Substitutions in a nanobody directed at phosphoenolpyruvate–glycerone phosphotransferase

The target is phosphoenolpyruvate–glycerone phosphotransferase, or possibly one domain of it. Its sequence is: MDTGDSTVGIVLVSHSRKLAEGLRDLVAQLGSAGGRVFCAGGTDDDGIGTSYDRVSEAVAAADAGAGVVVLPDIGSAVLTARMVLEDLDRADALVVDAPFVEGAVAAAVTAATGGALSAVAEAAREARGQPKFPS

The binder is a 118-residue nanobody with the starting sequence: QVQLVESGGGLVRPGGSLRLSCAASGSTSNIGIYGWYRQAPGKQRELVARITSGDRTYYADSVKGRFTISRDNAKNAVYLQMNSLKPEDTAVYYCNALDTSIIGFEYWGQGTQVTVSS

The predicted pose of the binder on its target:
Amino acid sequence: MDTGDSTVGIVLVSHSRKLAEGLRDLVAQLGSAGGRVFCAGGTDDDGIGTSYDRVSEAVAAADAGAGVVVLPDIGSAVLTARMVLEDLDRADALVVDAPFVEGAVAAAVTAATGGALSAVAEAAREARGQPKFPS
Amino acid sequence: QVQLVESGGGLVRPGGSLRLSCAASGSTSNIGIYGWYRQAPGKQRELVARITSGDRTYYADSVKGRFTISRDNAKNAVYLQMNSLKPEDTAVYYCNALDTSIIGFEYWGQGTQVTVSS
Repeated sequence: MDTGDSTVGIVLVSHSRKLAEGLRDLVAQLGSAGGRVFCAGGTDDDGIGTSYDRVSEAVAAADAGAGVVVLPDIGSAVLTARMVLEDLDRADALVVDAPFVEGAVAAAVTAATGGALSAVAEAAREARGQPKFPS
Repeated sequence: QVQLVESGGGLVRPGGSLRLSCAASGSTSNIGIYGWYRQAPGKQRELVARITSGDRTYYADSVKGRFTISRDNAKNAVYLQMNSLKPEDTAVYYCNALDTSIIGFEYWGQGTQVTVSS
């Protein structure tokens, strides 16, 4: 049972360990917004690519009972993340089609304010519509 | 490009065993995940087993303890040992592979029929 003490976990999936960790560090500068952000970047031997095992482990670590939002960067990160979540087959773990950086910020802020899984996922998704240059 | 070719399917009695093979050829150096799926008539394709580049394995509950996935990197081959076969294991079995490089791609074989009948 979710008691409201748990926060939606966020997993950043990237071909680059450094990119995923850098984005986590960026989000951490937003105070409590960085609390439940986890990384799965690179291959098992720290090369460029993705690792099913790292993604699976990060999802497990991110799960505190309120669900998990998974944000991949591009290419096989999307495919690997989807494959991991299909195998897990849980309604409370979602791969979200969102901009990697802007989506991570939006998801983390929403999770930190106590947003439920659907609200965190939607916030990440909606980041796509926020231009850098207001017209 | 990656080509996957399955072999080893056939007709077997309940309680019997089969070993499926999947030969991978082409640009296989970036394949990070291999798997076996199956599709019975009138049903959706379902995962049977998966093996990662770290040699971790995952199995569907329905086959756990009876089936074993393995691979031989020198031969670019993936195997599914199927023991204690049941009629409900009857399906077309497909080899699957994921290229885990930046662009990525999912490859499928054409399938091999397994029939378990009394």

The site combines a hydrophobic helical patch (Tyr52, Leu79, Met83), acidic residues (Asp44, Asp53, Glu57, Asp87) and a region around His15, Ile48, Thr50 and Ser76. Numbering is sequential along each chain and follows no antibody scheme. All structures and outcomes here are computed predictions that no experiment has verified. Each design is built on and compared with the incumbent, the best design so far. Substitutions are always in the binder.

The first design, Leu98Arg, replaces a CDR3 leucine that lies against the target's Leu79, Thr80 and Met83. It leaves the predicted hold on the target much looser. No reliable binding arrangement emerges, probably because a long, charged side chain suits this largely nonpolar surface poorly.

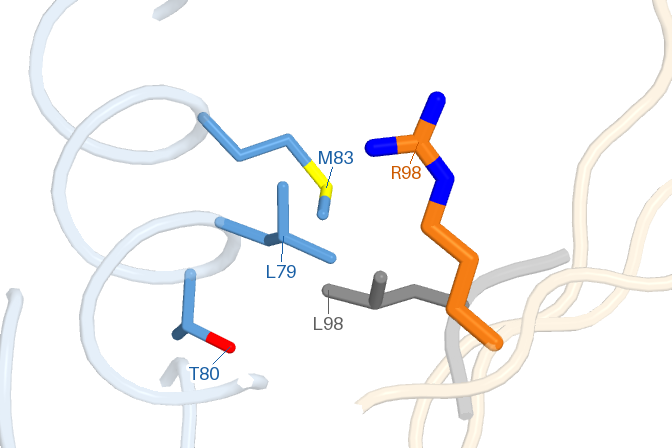
Leu98Arg beside the target's Leu79, Thr80 and Met83, with the old side chain gray, the new one orange and target residues blue. Throughout, dashed lines are the polar contacts of just the one model drawn; a bond that most other predictions lack is treated as absent in the text.

Ser101Thr alters a CDR3 residue whose backbone hydrogen-bonds to the target's His15 and Ser76. If the binder takes it on, engagement will likely be preserved. Threonine keeps these bonds and adds a backbone-to-backbone bond with Ser76, while the binder's Ile102 loses its equivalent bond and its contact with Ile48. The gains and losses may cancel, and Ser101 stays.

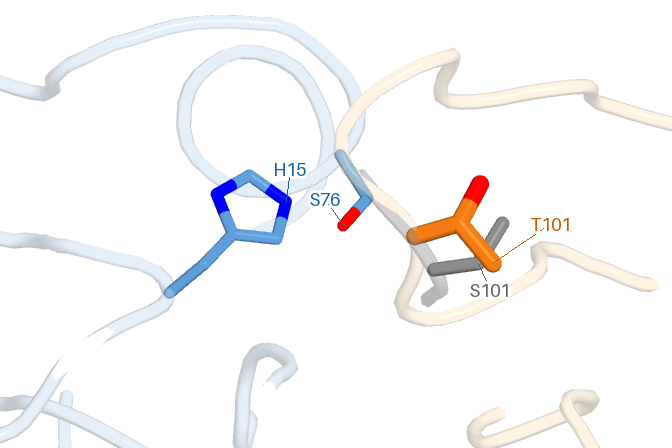
Ser101Thr with the target's His15 and Ser76.

Ile102Pro replaces a residue that rests on the target's His15, Ile48 and Ile74 and hydrogen-bonds through its backbone to His15 and Ser76. It presumably makes the binder superior to the incumbent, and it is carried forward. Proline retains only the packing with His15 and Ile48, but the binder's Asp99 gains a backbone bond to Ser76. The ring may hold CDR3 in a favorable shape.

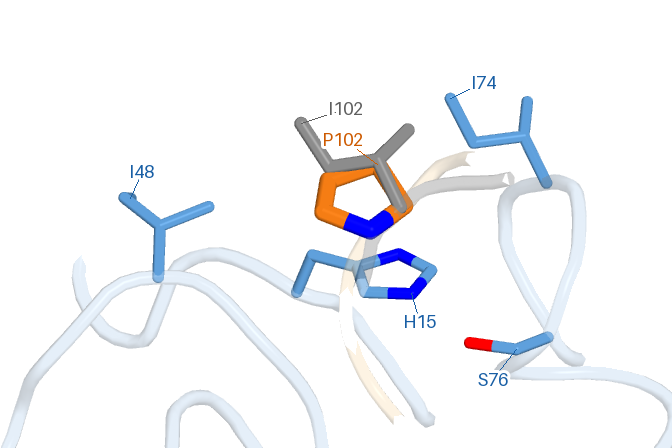
Ile102Pro with the target's His15, Ile48, Ile74 and Ser76.

Pro102Lys exchanges that proline, seated on His15 and Ile48, for lysine. The result is much weaker predicted binding, and the complex can no longer be modelled with confidence. A flexible, charged residue plausibly lacks the compact nonpolar surface that both isoleucine and proline offer.

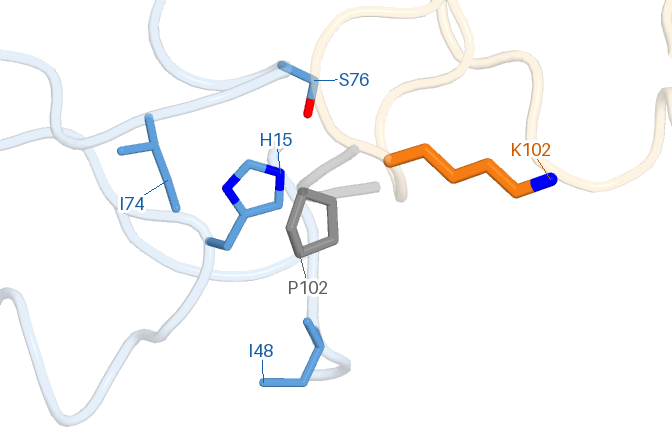
Pro102Lys with the target's His15, Ile48, Ile74 and Ser76.

Ser101Thr is next tried beside Pro102, where the serine backbone still bonds to His15 and Ser76. The modelled hold becomes far looser, with no dependable placement on the target. The same substitution was neutral beside Ile102, so its effect appears to depend on the surrounding sequence, although the contacts do not show how.

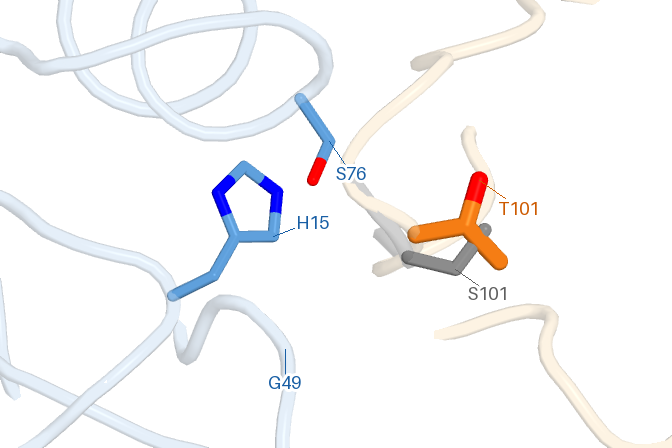
Ser101Thr with the target's His15, Gly49 and Ser76.

Asn96Phe enlarges a CDR3 residue that only grazes the target's Met83. Engagement will likely be impaired. Phenylalanine does pack against Met83, but the binder's Glu106 shifts from Met83 to Leu79, its Arg50 loses contact with Tyr52, and its Asp99 loses the bond to Ser76. The ring seems to gain its contact by disturbing its neighbors.

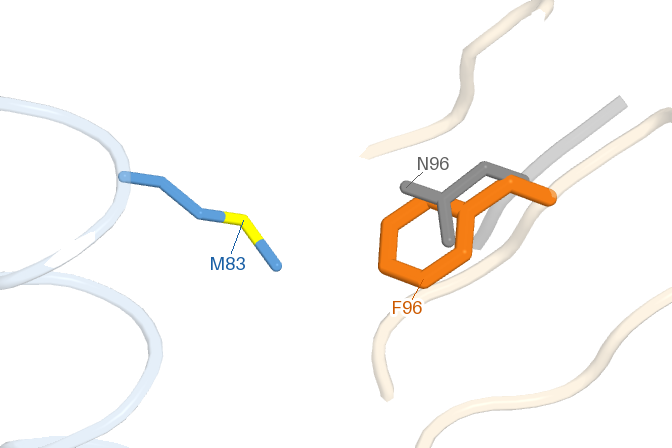
Asn96Phe with the target's Met83.

Arg50Phe/Asn96Leu/Thr100Leu/Gly104Ala spans CDR2 and CDR3. Arg50 lies on the target's Tyr52 and Met83 and forms a salt bridge with Asp87, and the Thr100 backbone bonds to Thr50 and Ser76. Asn96 brushes Met83, and Gly104 brushes Ser76 and Leu79. The combination presumably makes the binder far inferior to the incumbent, and its position on the target is uncertain. Losing the salt bridge could contribute, but no substitution is isolated.

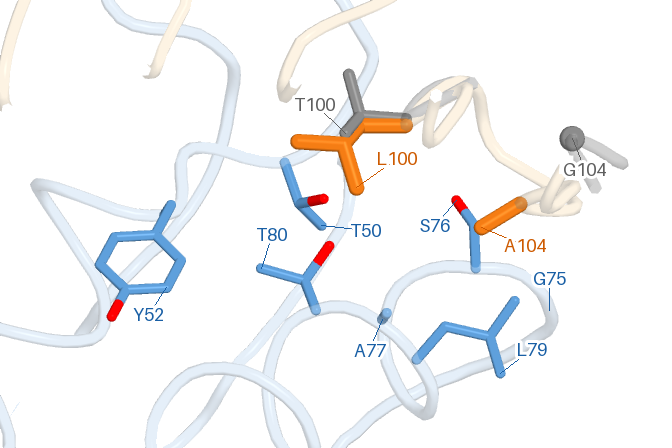
Thr100Leu and Gly104Ala laid onto the earlier design's pose, with the target's Thr50, Tyr52, Ser76, Leu79 and Thr80.

Ser101Asp puts a negative charge on the residue whose backbone bonds to His15 and Ser76. It produces much weaker computed binding, without a credible bound structure. A carboxylate may be costly to shield from water so close to the target.

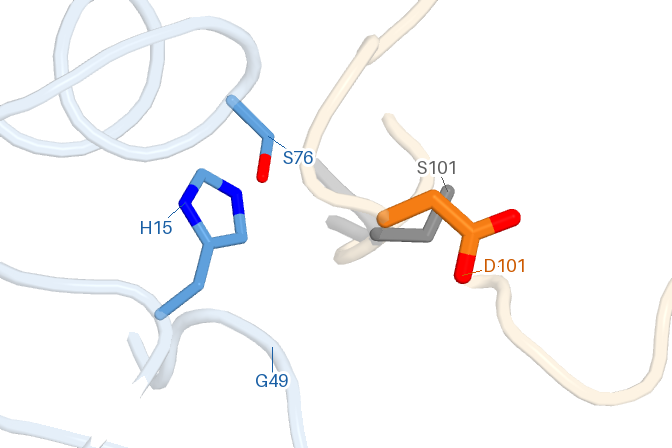
Ser101Asp with the target's His15, Gly49 and Ser76.

Leu98Phe places an aromatic ring where leucine meets Leu79, Thr80 and Met83. The predicted hold is much looser, and no well-defined complex results. Since arginine also fares badly here, the position appears to need leucine's size and shape as well as its nonpolar character.

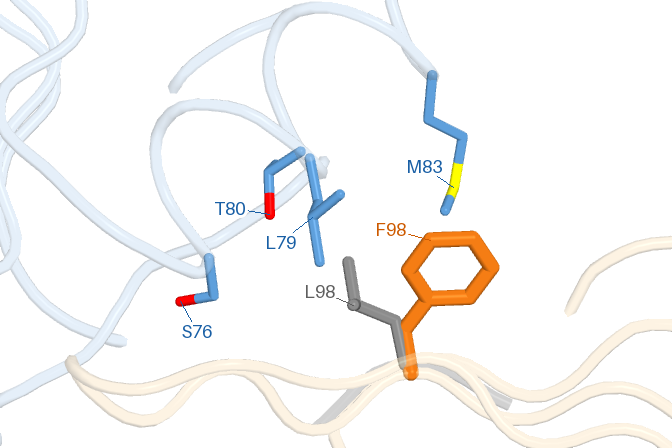
Leu98Phe with the target's Ser76, Leu79, Thr80 and Met83.

Arg56Pro/Asn96Arg/Pro102Ile/Gly104Lys replaces a CDR2 arginine that touches the target's Asp53 and pairs with Glu57. It also changes the proline on His15 and Ile48 and the residues that skim Met83, Ser76 and Leu79. Engagement will likely be severely impaired, and the modelled arrangement is unreliable. Undoing Ile102Pro and adding charges beside the hydrophobic patch are both plausible causes, but they cannot be separated.

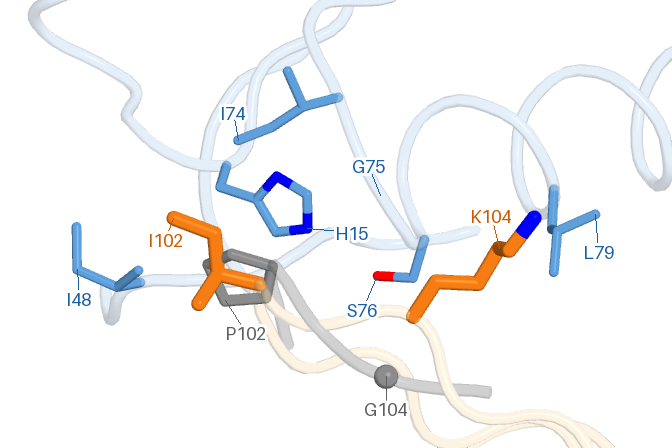
Pro102Ile and Gly104Lys with the target's His15, Ile48, Ile74, Ser76 and Leu79.

Arg56Phe changes only the arginine that contacts Asp53 and Glu57. It presumably leaves the binder on par with the incumbent, which is retained. Phenylalanine keeps the contact with Asp53 and gives up the salt bridge to Glu57, suggesting that this charge pair contributes little.

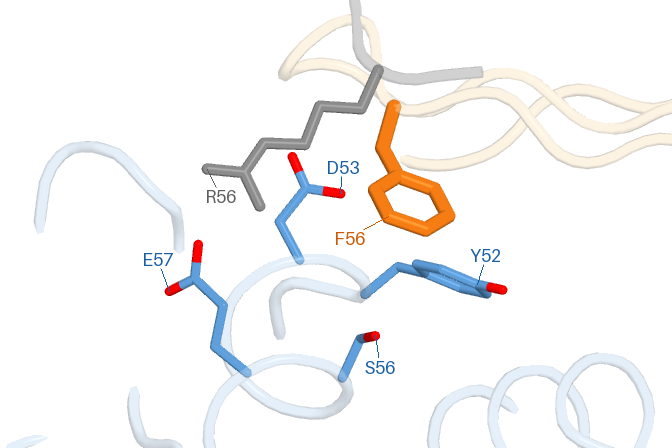
Arg56Phe with the target's Tyr52, Asp53, Ser56 and Glu57.

Phe105Arg alters a CDR3 residue with no persistent target contact. It produces tighter predicted binding and joins the incumbent. Arginine makes only a glancing contact with the target's Leu79, too little to explain the gain.

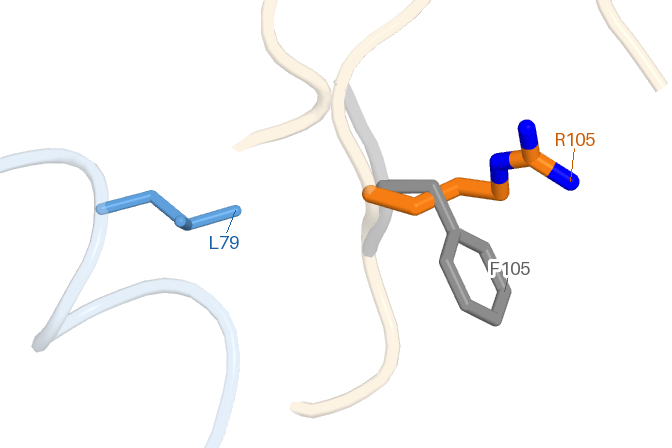
Phe105Arg with the target's Leu79.

Ile33Phe/Tyr58Leu/Asp99Leu/Ser101Thr involves all three CDRs. Ile33 packs against the target's Tyr52 and Met83, Tyr58 against Tyr52, and the backbones of Asp99 and Ser101 bond to Ser76. The computed hold is far looser, with no trustworthy binding geometry. A ring at position 33 might crowd the hydrophobic patch, but any of the substitutions could be responsible.

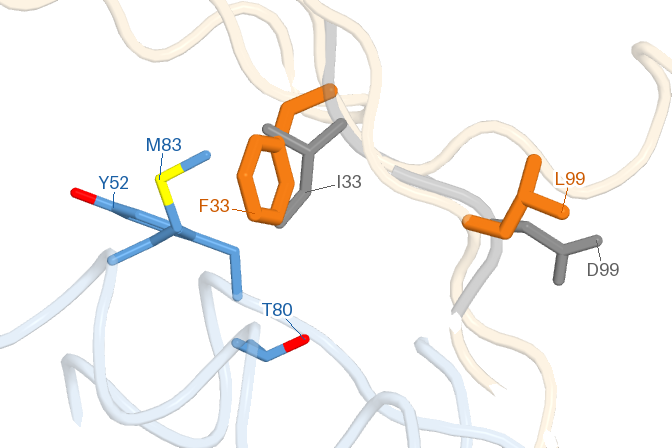
Ile33Phe and Asp99Leu with the target's Tyr52, Thr80 and Met83.

Gly54Arg adds a side chain to a CDR2 position that lightly touches the target's Asp44 and Asp53. Engagement will likely be enhanced, and the substitution is kept. The arginine lies against both aspartates and forms salt bridges with Asp44 and Glu57. These attractions apparently outweigh repulsion from the target's own Arg54 nearby.

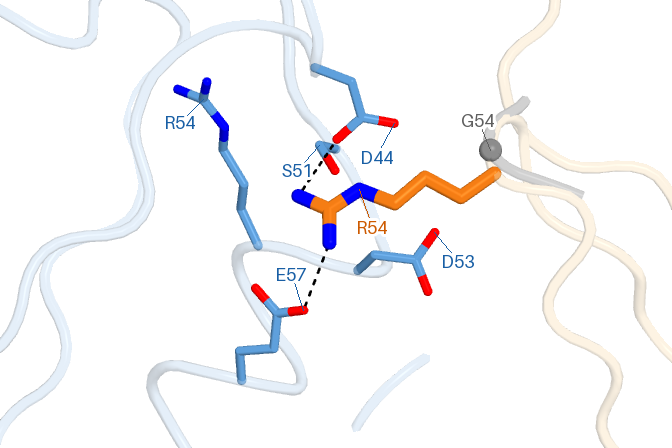
Gly54Arg with the target's Asp44, Asp53, Arg54 and Glu57.

Asn30Gly/Ile33Val/Tyr58Leu/Ser101Thr changes a CDR1 asparagine with no lasting target contact, the isoleucine on Tyr52 and Met83, the tyrosine on Tyr52 and the serine bonded to Ser76. The set presumably makes the binder superior to the incumbent, and all four are adopted. Val33 and Thr101 keep their predecessors' contacts, Leu58 now meets the target's Asp87, and Gly30 remains clear of the target. The binder's Arg56 loses its contact with Asp53, its Thr100 a backbone bond to His15, and its Glu106 a contact with Met83.

These contacts do not account for the improvement, and no single substitution can be credited. Tyr58Leu and Ser101Thr also occur in the poorly rated design with Ile33Phe and Asp99Leu, so context evidently matters. Thr101 can coexist with Pro102 in at least this setting.

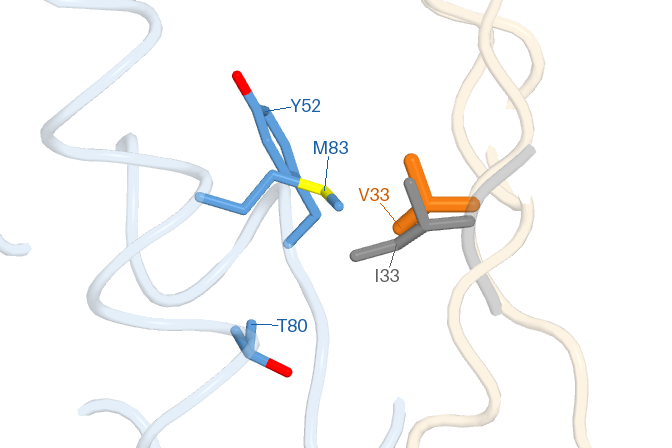
Ile33Val with the target's Tyr52, Thr80 and Met83.

The best design overall carries Asn30Gly/Ile33Val/Gly54Arg/Tyr58Leu/Ser101Thr/Ile102Pro/Phe105Arg. Its interface is modelled with confidence, and it is predicted to bind far better than the starting nanobody. Its sequence is: QVQLVESGGGLVRPGGSLRLSCAASGSTSGIGVYGWYRQAPGKQRELVARITSRDRTLYADSVKGRFTISRDNAKNAVYLQMNSLKPEDTAVYYCNALDTTPIGREYWGQGTQVTVSS

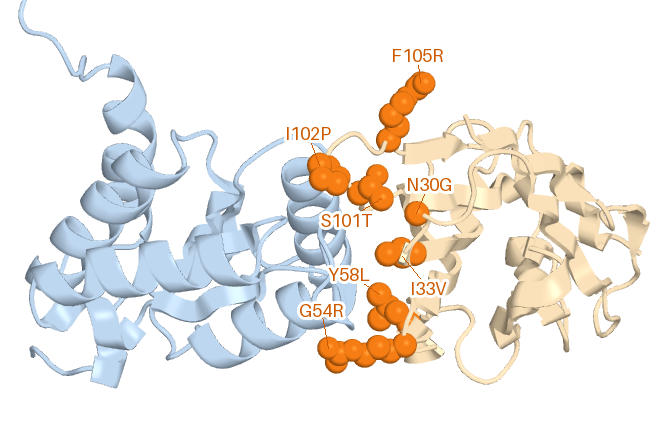
The whole final complex, with the target pale blue, the binder pale orange and side chains that differ from the start as orange spheres.

The predictions favor moderately sized aliphatic side chains on the target's hydrophobic patch: leucine at binder position 98 against Leu79, Thr80 and Met83, and valine or isoleucine at 33 against Tyr52 and Met83. They disfavor arginine or phenylalanine at 98 and phenylalanine at 96.

Toward the target's acidic residues, the models favor a basic and polar CDR2. The binder's Arg54 pairs with Asp44 and Glu57, its Arg50 pairs with Asp87, and its Thr52 and Ser53 hydrogen-bond to Asp53 and Asp44, respectively. Of these, only Arg54 is supported by a single substitution. The charge at binder position 56 appears dispensable.

Around the target's His15, Ile48, Thr50 and Ser76, the predictions favor proline at binder position 102 and a CDR3 backbone that keeps its hydrogen bonds through positions 100 to 102. Position 101 suits serine or, in some backgrounds, threonine, while aspartate at 101 and lysine at 102 are best avoided. Arginine is preferred to phenylalanine at 105, for reasons the contacts leave open.